# Nanobody design against V-type ATP synthase subunit F

The target is V-type ATP synthase subunit F from Candidatus Woesearchaeota archaeon: MELAVIGREDFCLGFSLAGVRNVFETESPADSLGKVFENAGVGVVVFDESLAEKLDEFEKAKIEASVMPVFVMLSLKEERDDLKRMIKKTLGIEL

The starting nanobody, numbered sequentially along its chain, is: QVQLQESGGGLVQAGGSLRLSCAASGSTVSDYIMTWYRQAPGKQREWVATMNTQGFLFYASSVEGRFTLSRDNAKNTVYLQMNSLKPEDTAVYYCNLKDPDSDYWGQGTQVTVSS

Predicted structure:
Amino acid sequence: MELAVIGREDFCLGFSLAGVRNVFETESPADSLGKVFENAGVGVVVFDESLAEKLDEFEKAKIEASVMPVFVMLSLKEERDDLKRMIKKTLGIEL
Amino acid sequence: QVQLQESGGGLVQAGGSLRLSCAASGSTVSDYIMTWYRQAPGKQREWVATMNTQGFLFYASSVEGRFTLSRDNAKNTVYLQMNSLKPEDTAVYYCNLKDPDSDYWGQGTQVTVSS
């Protein structure tokens, strides 16, 4: 099970520098959503909350209902340590 | 064994251009996060630019608009095109290949920009 990230440039840079492979930098998330749904190996998607306004109601409902992958909506002002704790709590995965 | 070889450094006058190369063996560069760092004498190593595995490009603000990353998969090589060079760009430039489990460095190539 792998982690994916969808976000704007500043959201994505830290994940890429930390070595996360499935990092999709975008201003228009629809195509990136397609890619993560097509990849059966992705169990968790960290989604940049600043992009939520770019989603239509169908996309929002799909994300909210998804259990594989599960979506974690985060903002840039959350610290990386908070993210690690949230992922650990939700999935039992040590980072 | 993964090995990285930087090349393309040299002496250039301010305003000039250089293209650095990072050729990899023992790995496929498109499967890794490829990063350039630089270090001037007496200073800490500075992040310059990153290409992630999905092909997205990130630049330090001090080089954005002047430096360009690219990749040639057939040659298994990442390039840093450096334009409008300034004396403050003088440093040893290092290529880094990284995934969650691995962190490999080249030996560096010297770039010297004269005023």

None of these binders was made or tested, so all structures and binding effects are predictions.

## L57I

L57I, in CDR2, leaves predicted binding about the same. Leucine only grazes target E9, and isoleucine makes no lasting contact, so this position seems to contribute little. The starting design remains the parent sequence, the best so far and the base for the next change.

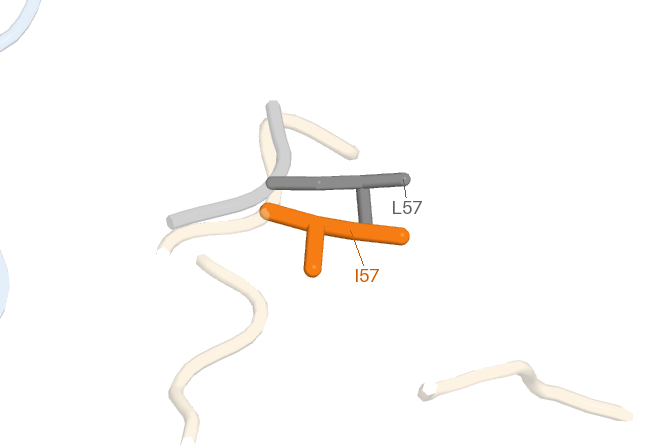
L57I, with no target residue near enough to draw; close-ups show the old side chain gray, the new one orange and target residues blue. The close-ups each come from a single predicted structure, whose polar contacts are dashed; a bond that most other predictions lack is treated as absent in the text.

## Q54A

Q54A is expected to reduce affinity sharply and is dropped. This CDR2 glutamine hydrogen-bonds to the backbone of target R21 and rests against target F24. With alanine, the complex cannot be modelled reliably, suggesting that glutamine's reach and polar amide help anchor the loop.

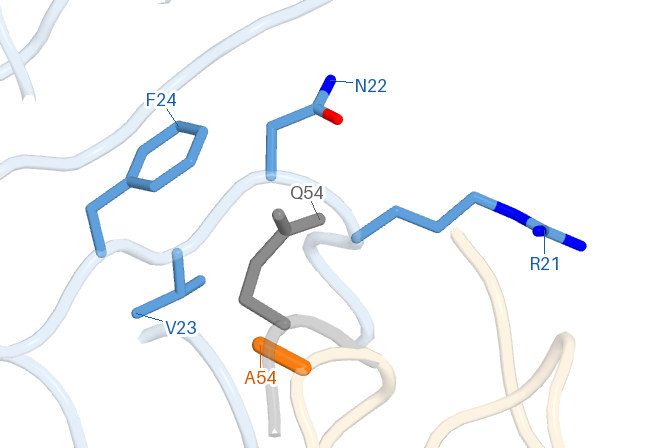
Q54A near target R21, V23 and F24.

## K98M

K98M is a far poorer predicted binder and is discarded. The CDR3 lysine lies against target A18 and G19, whereas the methionine variant finds no convincing placement. Methionine is nearly as long but uncharged, so lysine may supply more than packing.

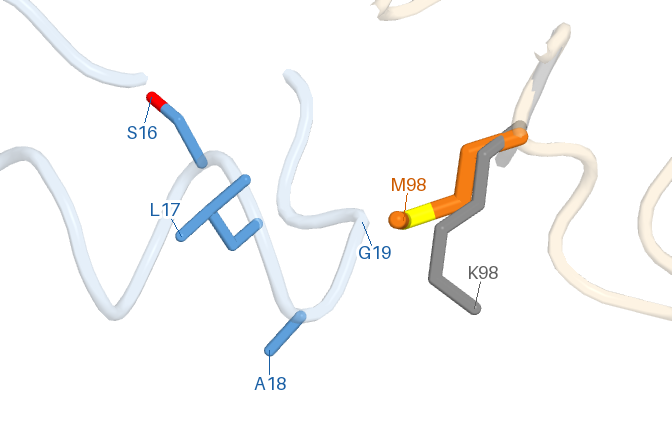
K98M overlaid on the parent's pose, near target L17, A18 and G19.

## I33T

I33T, in CDR1, is predicted to bind much more tightly and becomes the parent sequence. Isoleucine packs against target G19, while threonine hydrogen-bonds to the backbone of target S16. A small hydroxyl-bearing side chain probably suits this accessible backbone better than hydrocarbon alone. A potentially repulsive approach between binder E64 and target E9 also disappears.

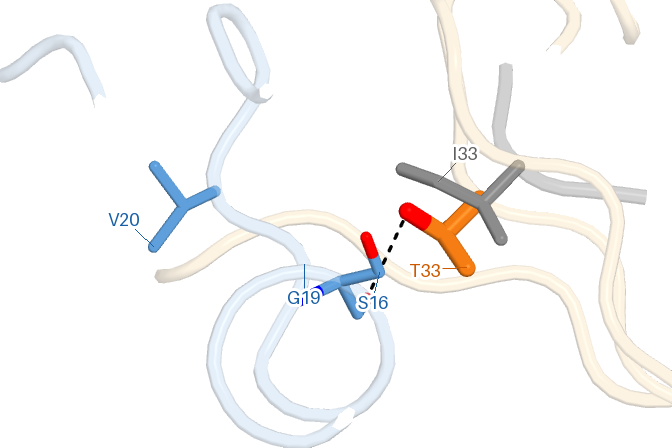
I33T near target S16, G19 and V20.

## D31L + K98E

D31L + K98E is expected to reduce affinity greatly, so neither change is kept. In the parent, CDR1 residue D31 makes a backbone hydrogen bond with target R21, and binder K98 contacts target A18. The variant has no reliable pose. Reversing the charge at 98 is a plausible cause, but the two effects cannot be separated.

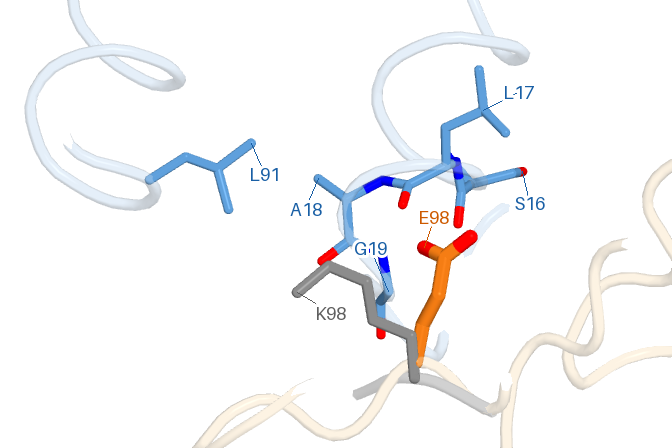
K98E overlaid on the parent's pose, near target L17, A18 and G19.

## L57I + D99T

L57I + D99T is predicted to bind far more weakly, and the parent stands. CDR3 residue D99 packs against target R21 and forms a salt bridge with it, while threonine does neither. Binder P100 also loses target G19, although K98 gains it. Since L57I alone made little difference earlier, D99T is the likelier cause.

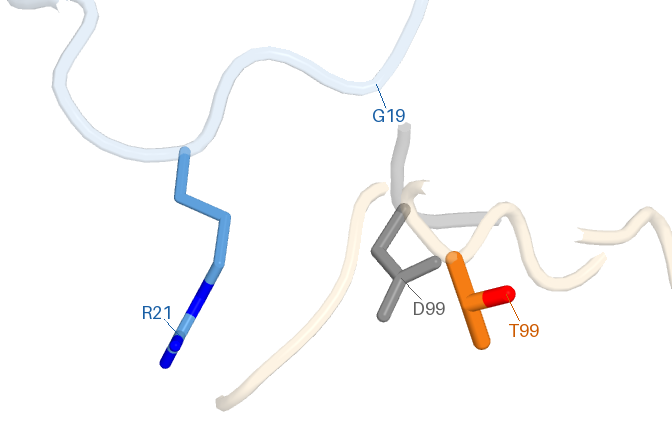
D99T near target G19 and R21.

## K98S

K98S is a much poorer predicted binder and is set aside. Serine gives up lysine's packing on target A18 and only brushes target L17 and G19. Binder E64 also comes close to the like-charged target E9 again. A short, neutral side chain appears unable to stand in for lysine.

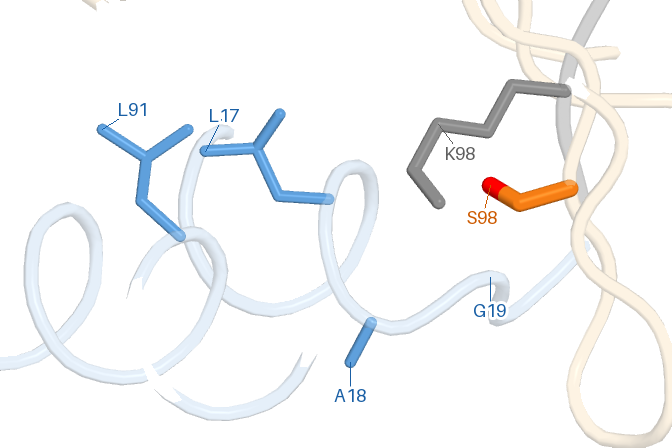
K98S near target L17, A18 and G19.

## M34V + P100L

M34V + P100L is expected to enhance affinity, and both changes enter the parent sequence. Position 34 in CDR1 has no steady target contact with either residue. In CDR3, proline meets only target G19, whereas leucine also reaches target V20. Binder T33 now packs against target S16 as well. The added hydrophobic contact could explain the gain, though neither change is tried alone.

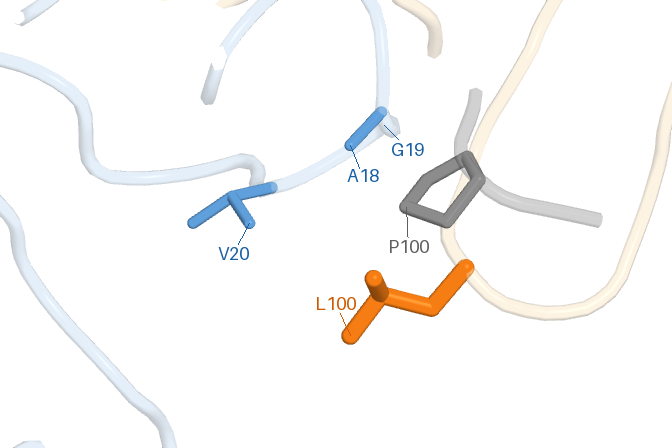
P100L near target A18, G19 and V20.

## K98Y

With K98Y, the nanobody is predicted to bind much more weakly, so lysine stays. Tyrosine spreads over target L17, A18 and G19, where lysine meets only A18. However, binder T33 stops packing on target S16, and binder T53 on target R21. The bulky ring may gain its own contacts at the expense of the other loops.

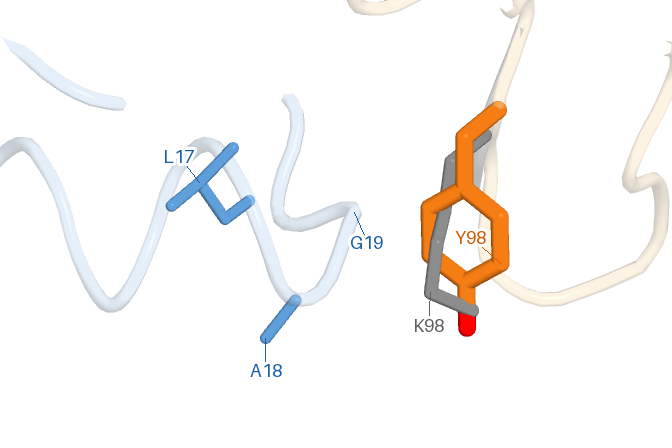
K98Y near target L17, A18 and G19.

## D103L

D103L is a far poorer predicted binder and is not retained. This CDR3 aspartate makes only glancing contact with target L91, yet the leucine variant yields no dependable pose. So slight a contact does not explain the loss.

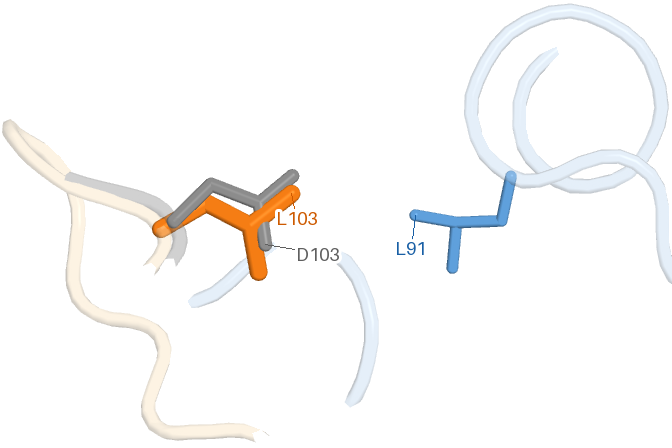
D103L overlaid on the parent's pose, near target L91.

## K98M on the updated parent

K98M is again expected to reduce affinity greatly and is dropped. This time a pose emerges, but methionine merely skims target L17, A18, G19 and K84 instead of packing on A18. Lysine's combination of length and positive charge may matter, although the contacts show no salt bridge to account for it.

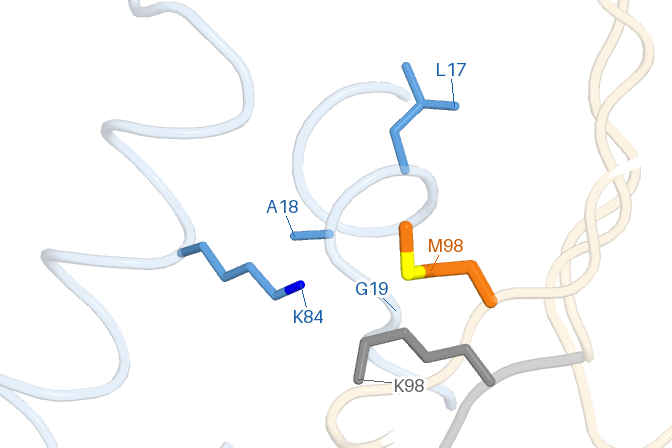
K98M near target L17, A18, G19 and K84.

## T35F

The T35F variant is predicted to bind far more weakly, leaving the parent unchanged. The small CDR1 threonine sits against target L17, and phenylalanine leaves the complex without a credible arrangement. A ring could suit leucine chemically, but there is probably too little room.

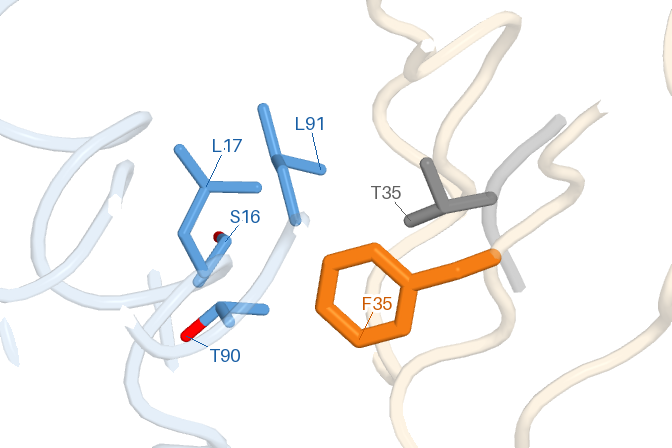
T35F near target S16, L17, T90 and L91.

## F58S + K98H

F58S + K98H is a much poorer predicted binder, and both changes are discarded. In the parent, CDR2 residue F58 covers target E9, C12, L13 and E25, while binder K98 meets target A18. The variant cannot be placed with confidence. Losing the broad aromatic surface may be costly, but replacing lysine could be enough by itself.

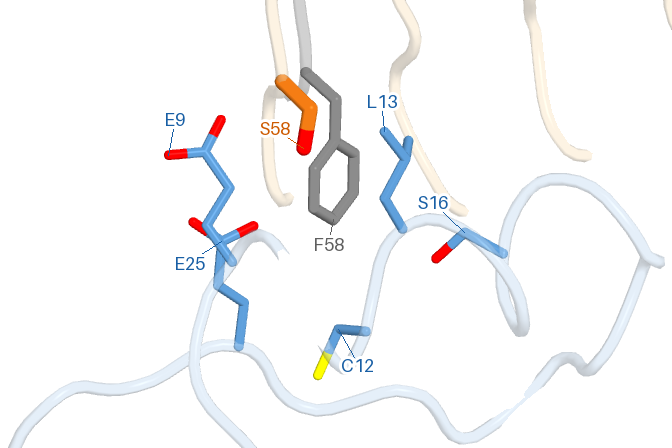
F58S near target E9, C12, L13 and E25.

## D103S

D103S has essentially no effect on predicted affinity, and the parent keeps aspartate. Serine gives up the faint contact with target L91. Neither that contact nor the negative charge seems necessary. Together with D103L, this suggests that the position prefers a small polar residue, perhaps for the sake of CDR3's shape.

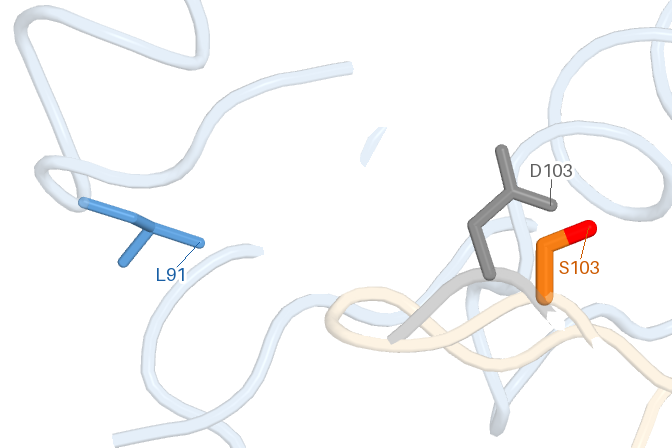
D103S near target L91.

## T53I

T53I, in CDR2, is a better predicted binder and becomes the parent sequence. Isoleucine loses threonine's hydrogen bond to the backbone of target R21 but still packs against that residue. Binder N52 also gains packing on target S16. A compact, branched hydrocarbon may fit arginine's nonpolar stem well enough to outweigh the lost bond.

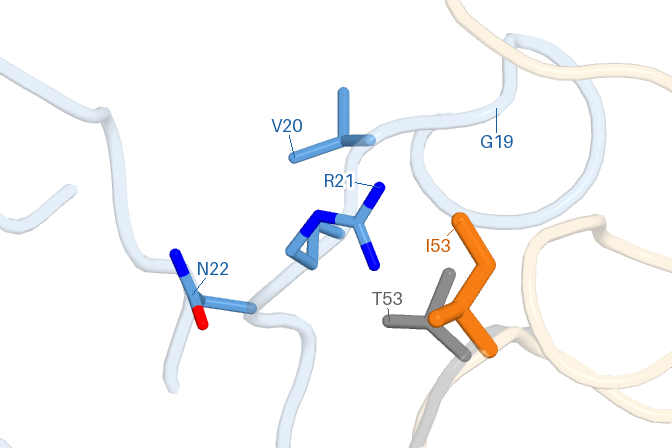
T53I near target V20, R21 and N22.

## I53Y

I53Y is expected to reduce affinity, so isoleucine is retained. Tyrosine also packs on target R21, and binder D31 regains a backbone hydrogen bond there. However, binder L100 loses a contact it has with target I93 in the parent. The larger ring may shift how the nanobody sits.

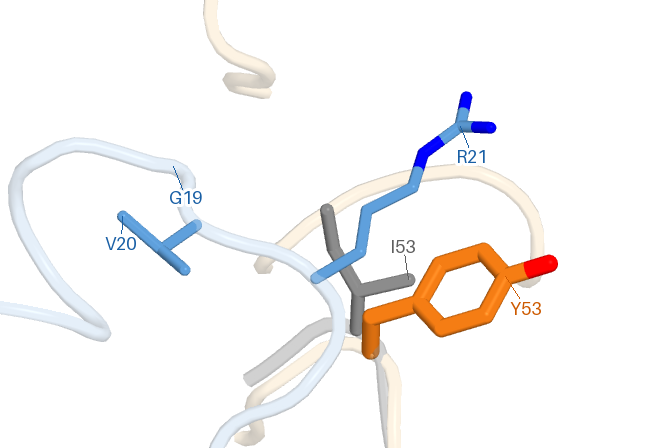
I53Y near target G19, V20 and R21.

## T33I + L100P

T33I + L100P restores two starting residues and is predicted to bind much more weakly, so neither is kept. Isoleucine packs on target S16 and G19 but lacks threonine's hydrogen bond. Proline meets target G19 and R21, giving up leucine's contacts with V20 and I93. Binder N52 also loses its packing on target S16.

Binder K98 gains a hydrogen bond to the backbone of target L17, and binder D99 regains its salt bridge with target R21, but these apparently do not compensate. The result agrees with the earlier preference for threonine at 33, though it does not isolate either change.

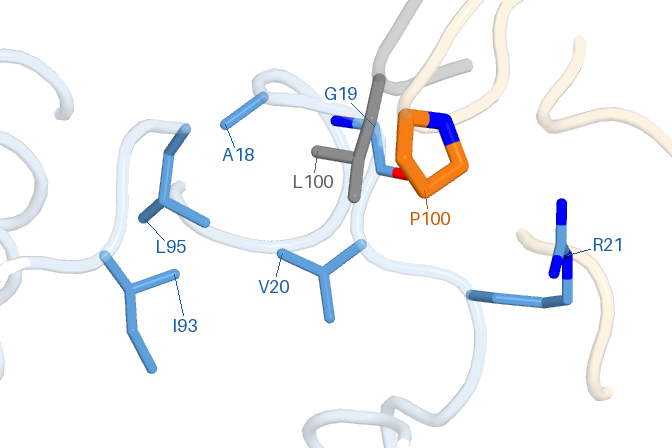
L100P near target G19, V20, R21 and I93.

## N52L + L100T

N52L + L100T is expected to reduce affinity sharply, and the parent stands. CDR2 residue N52 hydrogen-bonds to target S16 and the backbone of target V23, which leucine's side chain cannot do. Threonine at 100 offers less hydrophobic surface for target G19, V20 and I93. No trustworthy pose emerges, and either change could be responsible.

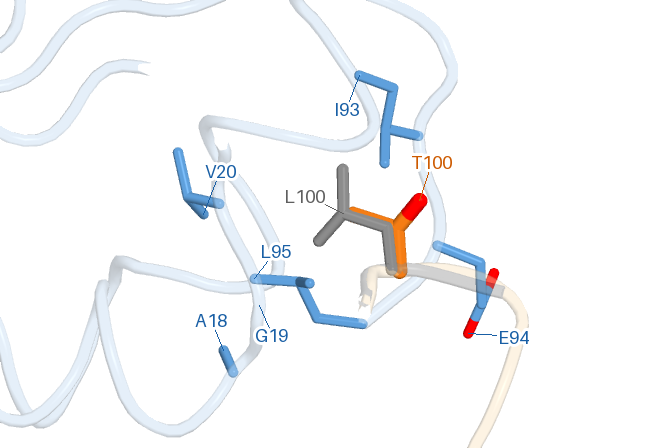
L100T overlaid on the parent's pose, near target G19, V20 and I93.

## What this target wants from a binder

The best design carries I33T + M34V + T53I + P100L. It has a confidently modelled interface and is predicted to bind much more tightly than the starting nanobody.

Its sequence is: QVQLQESGGGLVQAGGSLRLSCAASGSTVSDYTVTWYRQAPGKQREWVATMNIQGFLFYASSVEGRFTLSRDNAKNTVYLQMNSLKPEDTAVYYCNLKDLDSDYWGQGTQVTVSS

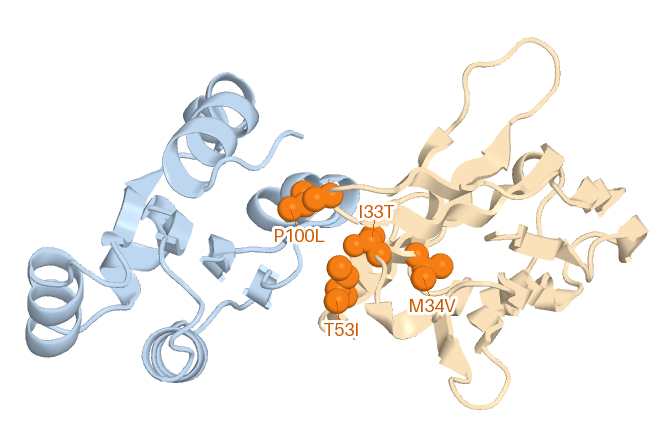
The final complex, with the target pale blue, the binder pale orange and side chains that differ from the start as orange spheres.

The predictions favor polar side chains where the target offers backbone to bond with. Binder T33 bonds to target S16, N52 to S16 and V23, and Q54 to R21. The evidence is most direct for T33 and Q54, which are each varied alone.

Around these bonds, the models favor packing of the right size. Binder T35 and T50 meet target L17, and framework W47 meets target L13. Binder F56 covers the target strand from V23 to E25, while F58 spans target E9, C12, L13 and E25. Of these, T50, W47 and F56 are never varied, and F58 only in a pair. A compact hydrophobic residue suits binder position 53, against target R21, and leucine appears to suit position 100, against target G19, V20 and I93.

Lysine is favored at binder position 98, beside target A18, over every replacement tried. Aspartate is also the safer choice at 99, although its salt bridge is absent from the final model. The predictions argue against aromatic rings at 35 and 53, alanine at 54 and leucine at 103. They also caution against judging a change by its own contacts, since a side chain that touches more of the target can accompany a poorer fit elsewhere.